# Mutations in a minibinder designed against ErpA

The target was ErpA, an iron-sulfur cluster insertion protein, and the binder was a 91-residue helical miniprotein.

Target sequence: MKVTLPQTAIDVLKEILNENEDKPKYIRVYFAGFGCSGAFFALALDDKKDTDLEYETNGLKFIMDKVEYAEYGDITIADTGHGFLISVENMPKGGCSCDSGCTGCDN

Starting binder: SSERERLLERRLFALMRRMNRAHRRIAKKLGRNRIPIEFPFEQLAHFMSNFLREPEVDPNDPDTRLLRRLLREYKRVLREYMRAVAARANQ

Predicted complex (target, then binder):
């Protein structure tokens, strides 16, 4: 398992961990569903499970379900200047099309 | 203009931070171990809308009311932002 991220993302994640010291110290990467732009992944503080792989970098501990990792591959977190974009090597296909059937992508 | 677009972007990120914080407070009150950190920009409205529909989320909780108010404002600002982007593309 490998996670690639810039220093600005590292700094923000460390800040969040400091705000939540009474919570799990692992950062879970997980498939969070489909939206108008396709599949997306998200980050959360969570407990490590026996089914997780772990990767440590820059004092941050990342976890992902090993079945998900086998399907999706290595993780890249990009800093867009306005937030983070999480991508994986093998992005799942499908989800809501914004052509005619995706009127509910936003309320 | 580019300046209006940047102002709207700053507003969107301020709203995102407040929504994520309110969401984390509600998740802690519900006793959830998984505490979301940050959602992708374009999926935030979808995620928060689905979260607010969950039956365990108390609609009368002050954090829930705040999150609902923030989400409404976020959608409004996002529409204005998208209009500004489209207007720039015509120039």
């Amino acid at each position: 398992m490998k996670v690639t991220l810039p220093q600005t993302a590292i700094d923000v994640l460390k800040e969040i961990l400091n705000e939540n010291e009474d919570k799990p110290k692992y950062i879970r990467v997980y498939f969070a569903g489909f939206g108008c732009s396709g599949a997306f992944f998200a980050l959360a503080l969570d407990d490590k499970k026996d089914t997780d792989l772990e990767y440590e970098t820059n004092g941050l501990k990342f976890i992902m379900d090993k079945v998900e990792y086998a399907e999706y591959g290595d993780i890249t977190i990009a800093d867009t200047g306005h937030g983070f974009l999480i991508s994986v090597e093998n992005m799942p296909k499908g989800g809501c099309s914004c052509d005619s059937g995706c009127t509910g992508c936003d309320n | 203009s580019s300046e209006r677009e940047r102002l709207l972007e700053r507003r969107l990120f301020a709203l995102m931070r407040r929504m994520n914080r309110a969401h984390r407070r509600i998740a802690k009150k519900l006793g959830r171990n998984r505490i979301p950190i940050e959602f992708p920009f374009e999926q935030l409205a979808h995620f928060m809308s689905n979260f607010l529909r969950e039956p365990e989320v108390d609609p009368n909780d002050p954090d829930t009311r705040l999150l609902r108010r923030l989400l409404r404002e976020y959608k409004r600002v996002l529409r204005e932002y998208m209009r500004a982007v489209a207007a720039r593309a015509n120039q």

The site on ErpA centred on strands bearing hydrophobic residues such as F40, L43, L45 and F84. It also took in helical residues L13 and I16, charged residues such as R28 and D46, and loops containing C36 and H82.

All structures and binding outcomes were estimated by computation, and none was measured. Each mutant was made from the current lead, the best design up to that point, and compared with it. The starting binder, which could not be placed reliably on ErpA, was the first lead.

## R34→W

Binder R34, in the loop after the first helix, had no assignable contacts when it was replaced by tryptophan. Predicted binding was about the same, and the starting design was kept. The mutant's placement was also uncertain, leaving no contacts to interpret.

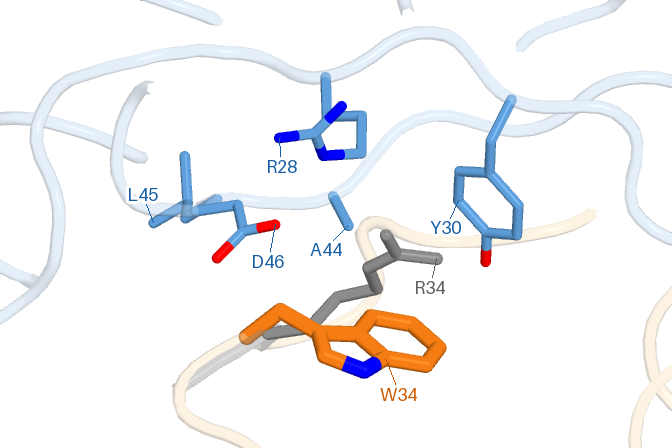
R34→W near target R28, Y30 and D46, with the old side chain in gray, the new one in orange and target residues in blue. These views use one predicted model apiece and draw its polar contacts as dashes; the discussion ignores those that don't recur across predictions.

## E42→Y

Tyrosine replaced E42 in the binder's second helix, another residue with no known partner. The prediction was essentially unchanged, and the mutation was not retained. Y42 only grazed target S37, apparently too lightly to matter.

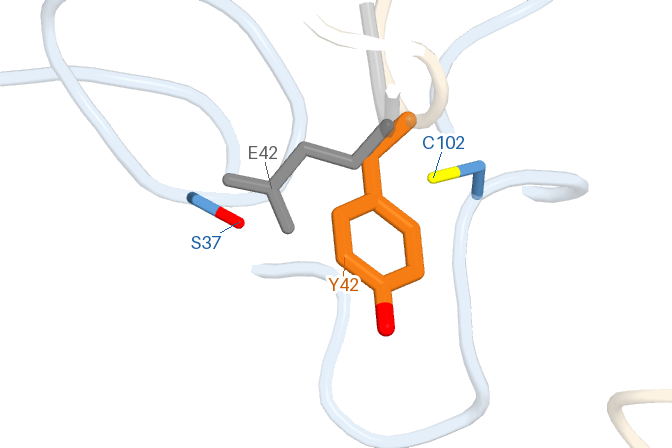
E42→Y beside target S37 and C102.

## R34→K and I37→Y

This mutant kept the positive charge at binder position 34 and put an aromatic ring at 37; neither original residue had defined contacts. It came out behind the starting design in the prediction. With no dependable model of either complex, the loss could not be traced to one mutation.

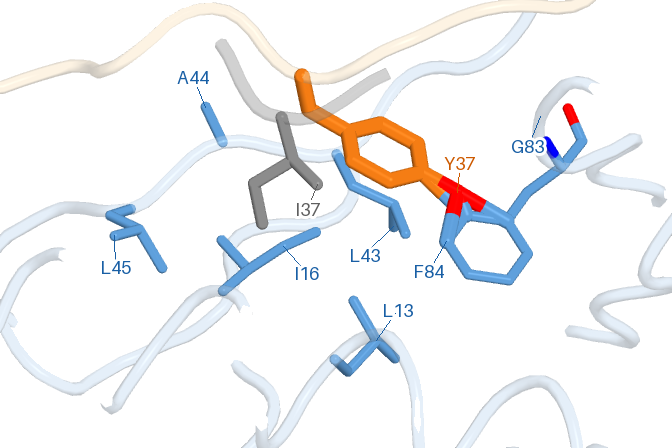
I37→Y among target I16, L43, L45 and F84.

## P40→I and E42→T

Binder loop residue P40 became isoleucine and nearby E42 became threonine, again with no established contacts beforehand. Predicted binding was stronger, and this mutant became the current lead.

The binder could now be placed on ErpA, with I40 brushing target H82, G83 and F84, while T42 had no consistent partner. Freeing the backbone from proline or removing a negative charge may have helped, but the two effects were not separated.

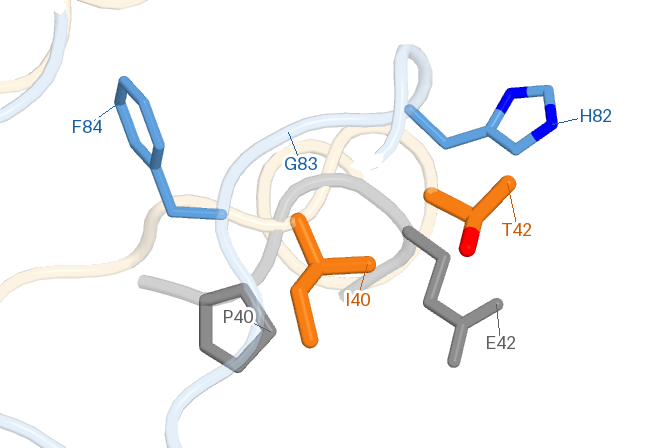
P40→I and E42→T near target H82, G83 and F84, with the old binder laid onto the new pose.

## P36→V and F41→W

Binder P36, which lightly touched target Y30, L43 and A44, became valine. Binder F41, which rested against target H82 and shared a backbone hydrogen bond with it, became tryptophan. The pair gave a predicted loss and was dropped. No reliable placement remained; a looser loop or an oversized ring could have been responsible.

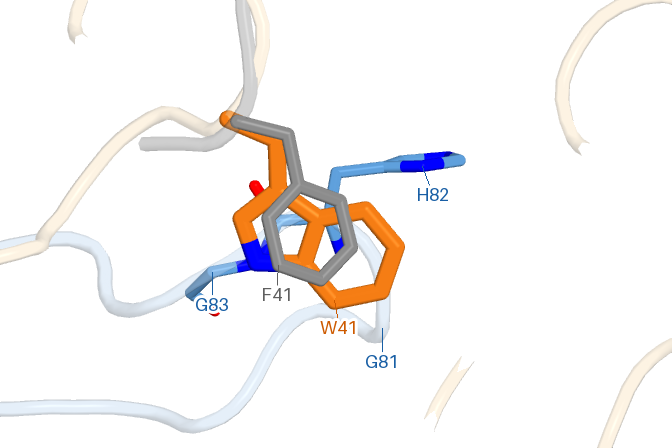
F41→W near target G81, H82 and G83, with the mutant laid onto the earlier design's pose.

## R34→Y

Tyrosine replaced binder R34, which in the current lead lay against target A44 and formed a salt bridge with D46, despite the nearby positive charges of R28 and K49. The mutant was predicted to bind far more weakly, and its position on ErpA became uncertain. The salt bridge, which neutral tyrosine cannot form, probably outweighed any repulsion.

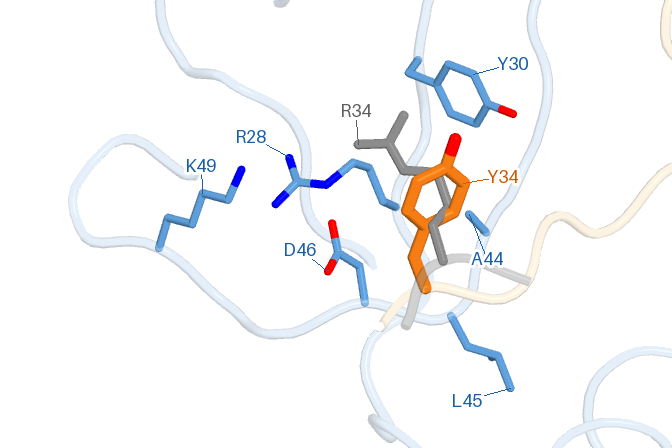
R34→Y among target R28, A44, D46 and K49.

## F13→V

F13, in the binder's first helix, sat against target G83 and F84 before being reduced to valine. A large predicted loss followed, with no well-defined complex. The short, branched side chain probably could not reach the same surface, and valine is also less suited to a helix.

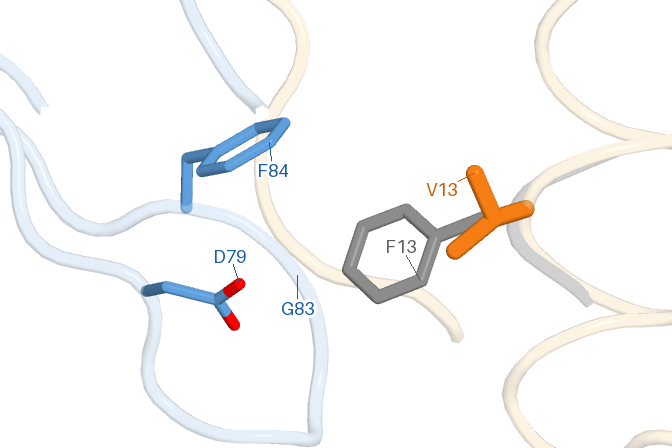
F13→V near target D79, G83 and F84, with the mutant laid onto the earlier design's pose.

## R34→V and I40→P

Valine replaced binder R34, the partner of target D46, while binder I40, in light contact with target H82, G83 and F84, reverted to proline. Predicted binding was much weaker, and the new contacts could not be resolved. Loss of the salt bridge was a plausible cause, although this pair alone could not exclude an effect of proline.

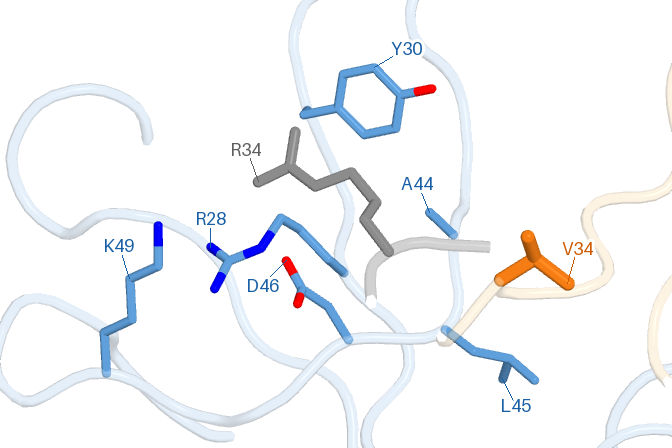
R34→V near target Y30, A44 and D46, with the mutant laid onto the earlier design's pose.

## R34→V and I37→V

Here R34→V was combined with a shortening of binder I37, which nestled among target I16, L43, A44 and L45 and made a backbone hydrogen bond with L43. The mutant came out far behind in the prediction and had no settled placement. Valine at 37 may have left hydrophobic space unfilled, but the salt bridge to target D46 was removed at the same time.

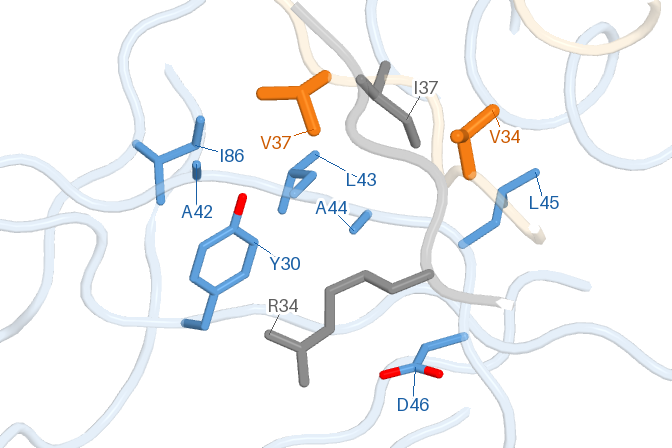
I37→V and R34→V near target L43, L45 and D46, with the mutant laid onto the earlier design's pose.

## F13→S and P36→I

Serine replaced binder F13, which covered target G83 and F84, and isoleucine replaced binder P36, which skimmed target Y30, L43 and A44. The predicted loss was large, and no trustworthy arrangement emerged. Removing the aromatic ring was a likely contributor, given F13→V, though the effect of P36→I remained unknown.

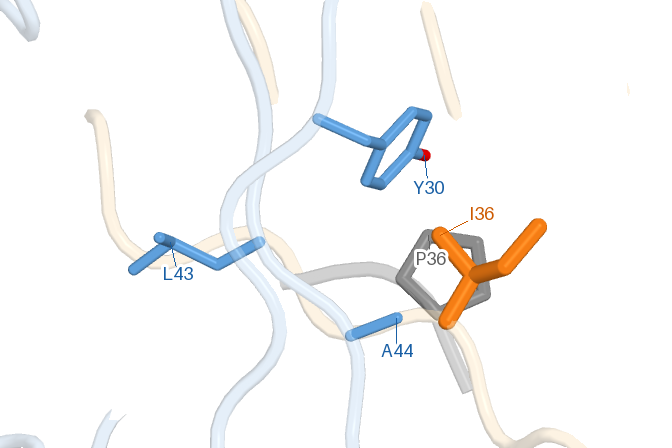
P36→I beside target Y30, L43 and A44.

## R17→K and F39→Y

Binder R17, salt-bridged to target E15, became lysine. Tyrosine replaced binder F39, which contacted target V12, L13, I16, L43 and F84 and bonded to the F84 backbone. This mutant was predicted to bind more weakly and could not be positioned with confidence. A hydroxyl among hydrophobic residues may have been costly, as may lysine's shorter reach.

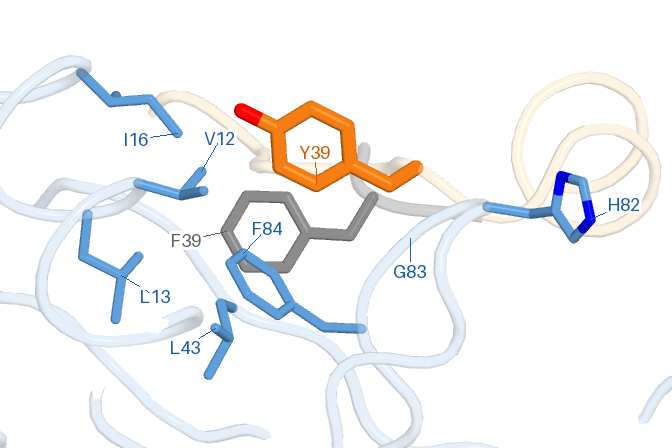
F39→Y among target V12, L13, I16, L43 and F84.

## R34→V

Binder R34, with its contacts to target A44 and D46, was next changed to valine alone. Predicted binding was far weaker, again without a reliable complex. This mutation was therefore sufficient for a loss like those of the double mutants containing it. Together with R34→Y, it suggested that the current lead depended on a long, positive side chain reaching target D46.

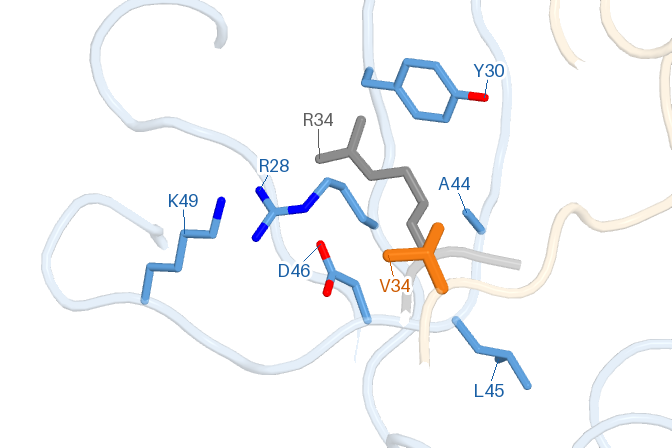
R34→V among target R28, A44, D46 and K49.

## E38→G

Binder loop residue E38, which made no lasting contact with ErpA, became glycine. The mutant was predicted to bind far more tightly and became the current lead.

G38 formed a backbone hydrogen bond with target F84, and the binder shifted. Its F13 gained contact with target H82, its I35 with K23 and its F39 with A42, while binder R17 and R21 lost their salt bridges to target E15 and E19. Glycine's conformational freedom probably let the loop fit the target strand more closely, though removing the charge may also have helped.

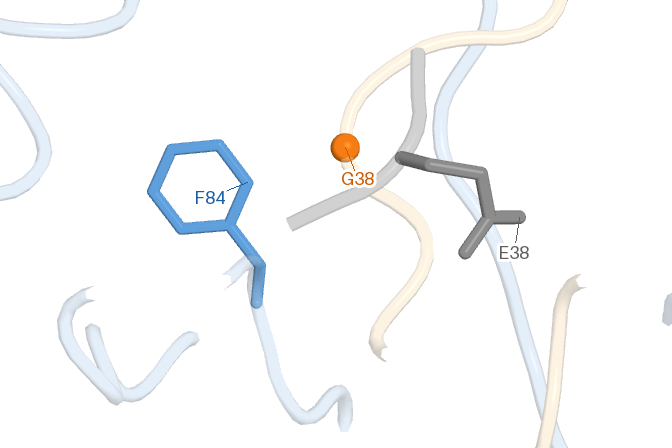
E38→G beside target F84.

## H46→D

Aspartate replaced H46 in the binder's second helix, where histidine touched target G35, F40 and C105 and hydrogen-bonded to the C36 backbone. The result was a predicted gain, and the mutation joined the current lead.

Binder D46 kept these interactions except the contact with target C105. A compact, charged acceptor may have suited the target loop's backbone better, but no new contact explained the gain.

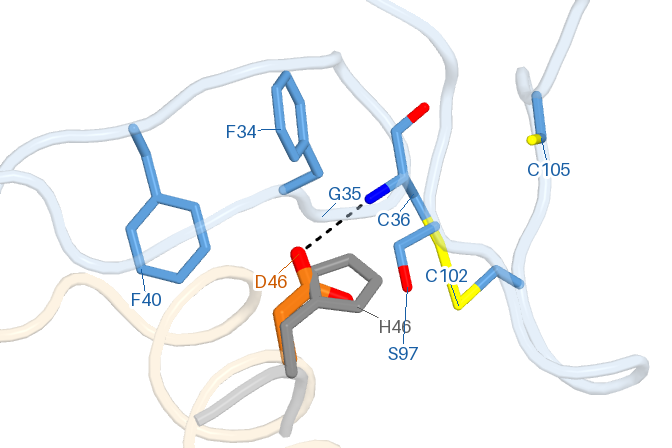
H46→D near target G35, C36, F40 and C105.

## I40→P

Binder I40, now lying against target T80, G83, F84 and L85, was returned to proline. The prediction came out about level, so isoleucine stayed. Proline kept these contacts apart from T80, while binder F47 reached target F40 and binder K75 reached target G101. Isoleucine thus appeared dispensable, at least once the binder carried G38 and D46.

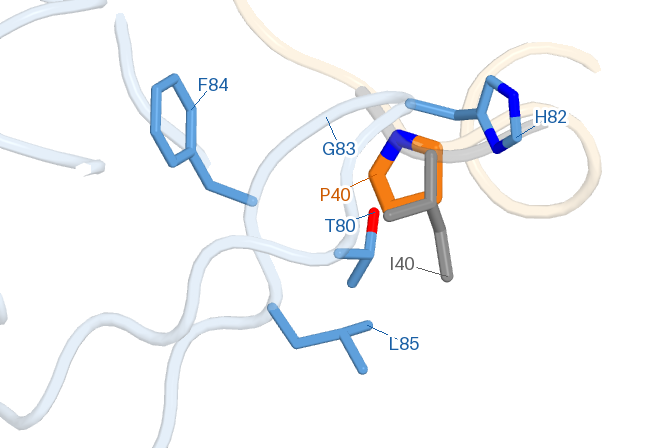
I40→P near target T80, G83, F84 and L85.

## R79→Y

R79, in the binder's third helix, had no persistent target partner and was changed to tyrosine. Predicted binding hardly moved, and the current lead was kept. Y79 likewise made no stable contact, consistent with a position outside the interface.

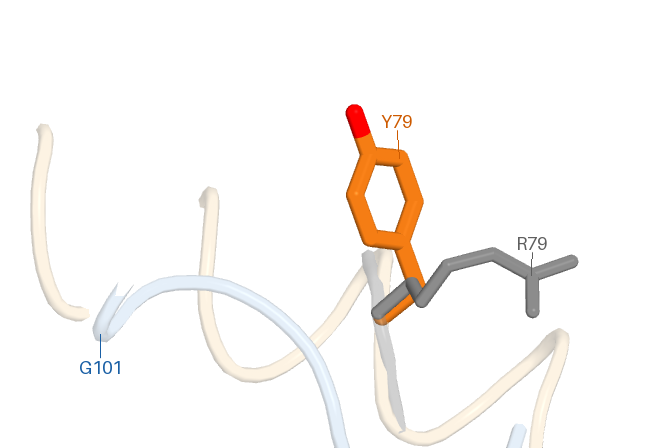
R79→Y with target G101.

## R34→P and F39→W

Proline replaced binder R34, which lay against target Y30 and A44 and paired with D46. Tryptophan replaced binder F39, which contacted target A42. The mutant fell far behind in the prediction and was discarded.

The binder shifted, leaving P34 only grazing target L43 and A44, and W39 only brushing F40, H82 and F84. Binder N33 traded its hydrogen bond to target D47 for a backbone bond with L45, binder I35 met target L13, and binder E9 lost its hold on target H82. The missing salt bridge probably contributed, but proline's rigidity and tryptophan's bulk could not be ruled out.

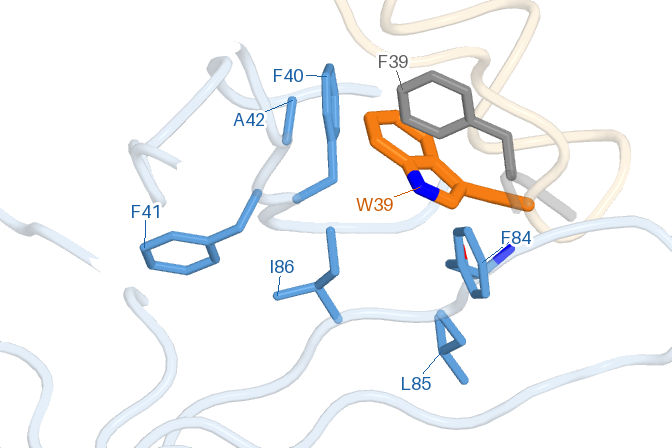
F39→W near target F40, A42 and F84, with the old binder laid onto the new pose.

## S49→Q

S49, in the binder's second helix, had no regular contact with ErpA and was lengthened to glutamine. Predicted binding was comparable, and serine was retained. Q49 just reached target T103, apparently too peripheral a contact to help.

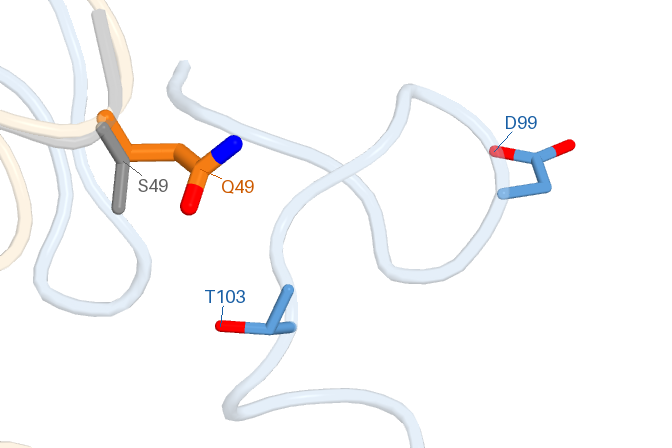
S49→Q near target D99 and T103.

## The final design

The best design overall carried E38→G, P40→I, E42→T and H46→D, and was predicted to bind far more tightly than the start.

Final binder: SSERERLLERRLFALMRRMNRAHRRIAKKLGRNRIPIGFIFTQLADFMSNFLREPEVDPNDPDTRLLRRLLREYKRVLREYMRAVAARANQ

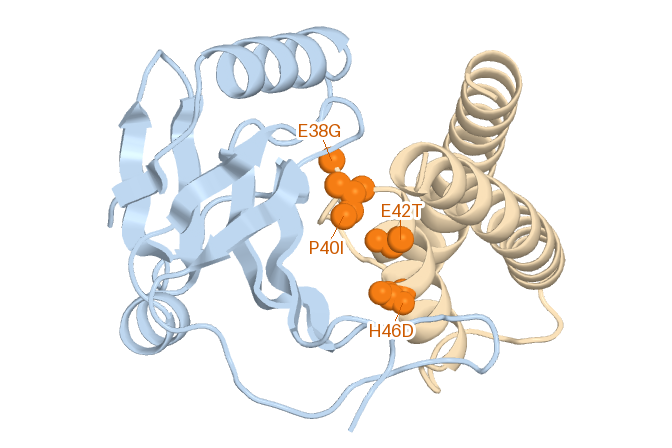
The whole final complex, with ErpA in pale blue, the binder in pale orange and side chains that differ from the start as orange spheres.

## What ErpA favored in a binder

The predictions favored a binder loop running along the target strands, with backbone hydrogen bonds from binder I35, I37 and G38 to target L45, L43 and F84, respectively. Glycine was strongly preferred to glutamate at 38, and arginine at 34 supplied the salt bridge to target D46. Hydrophobic contact came from binder I37, F39 and position 40, where isoleucine and proline served about equally.

Around this loop, the predictions preferred aromatic F13, which joined binder E9 and F41 at target H82, and aspartate over histidine at binder position 46, against the target C36 backbone. Binder N33, N50 and K75 added polar links to target D47, F34 and D99, although these positions were never varied. The mutations at binder positions 49 and 79 made little difference.

The clearest changes to avoid, according to the predictions, were uncharged replacements for binder R34 and small residues in place of F13. Mutations at binder positions 17, 36, 37, 39 and 41 also accompanied predicted losses, but only in double mutants, so the case for keeping those residues was less certain.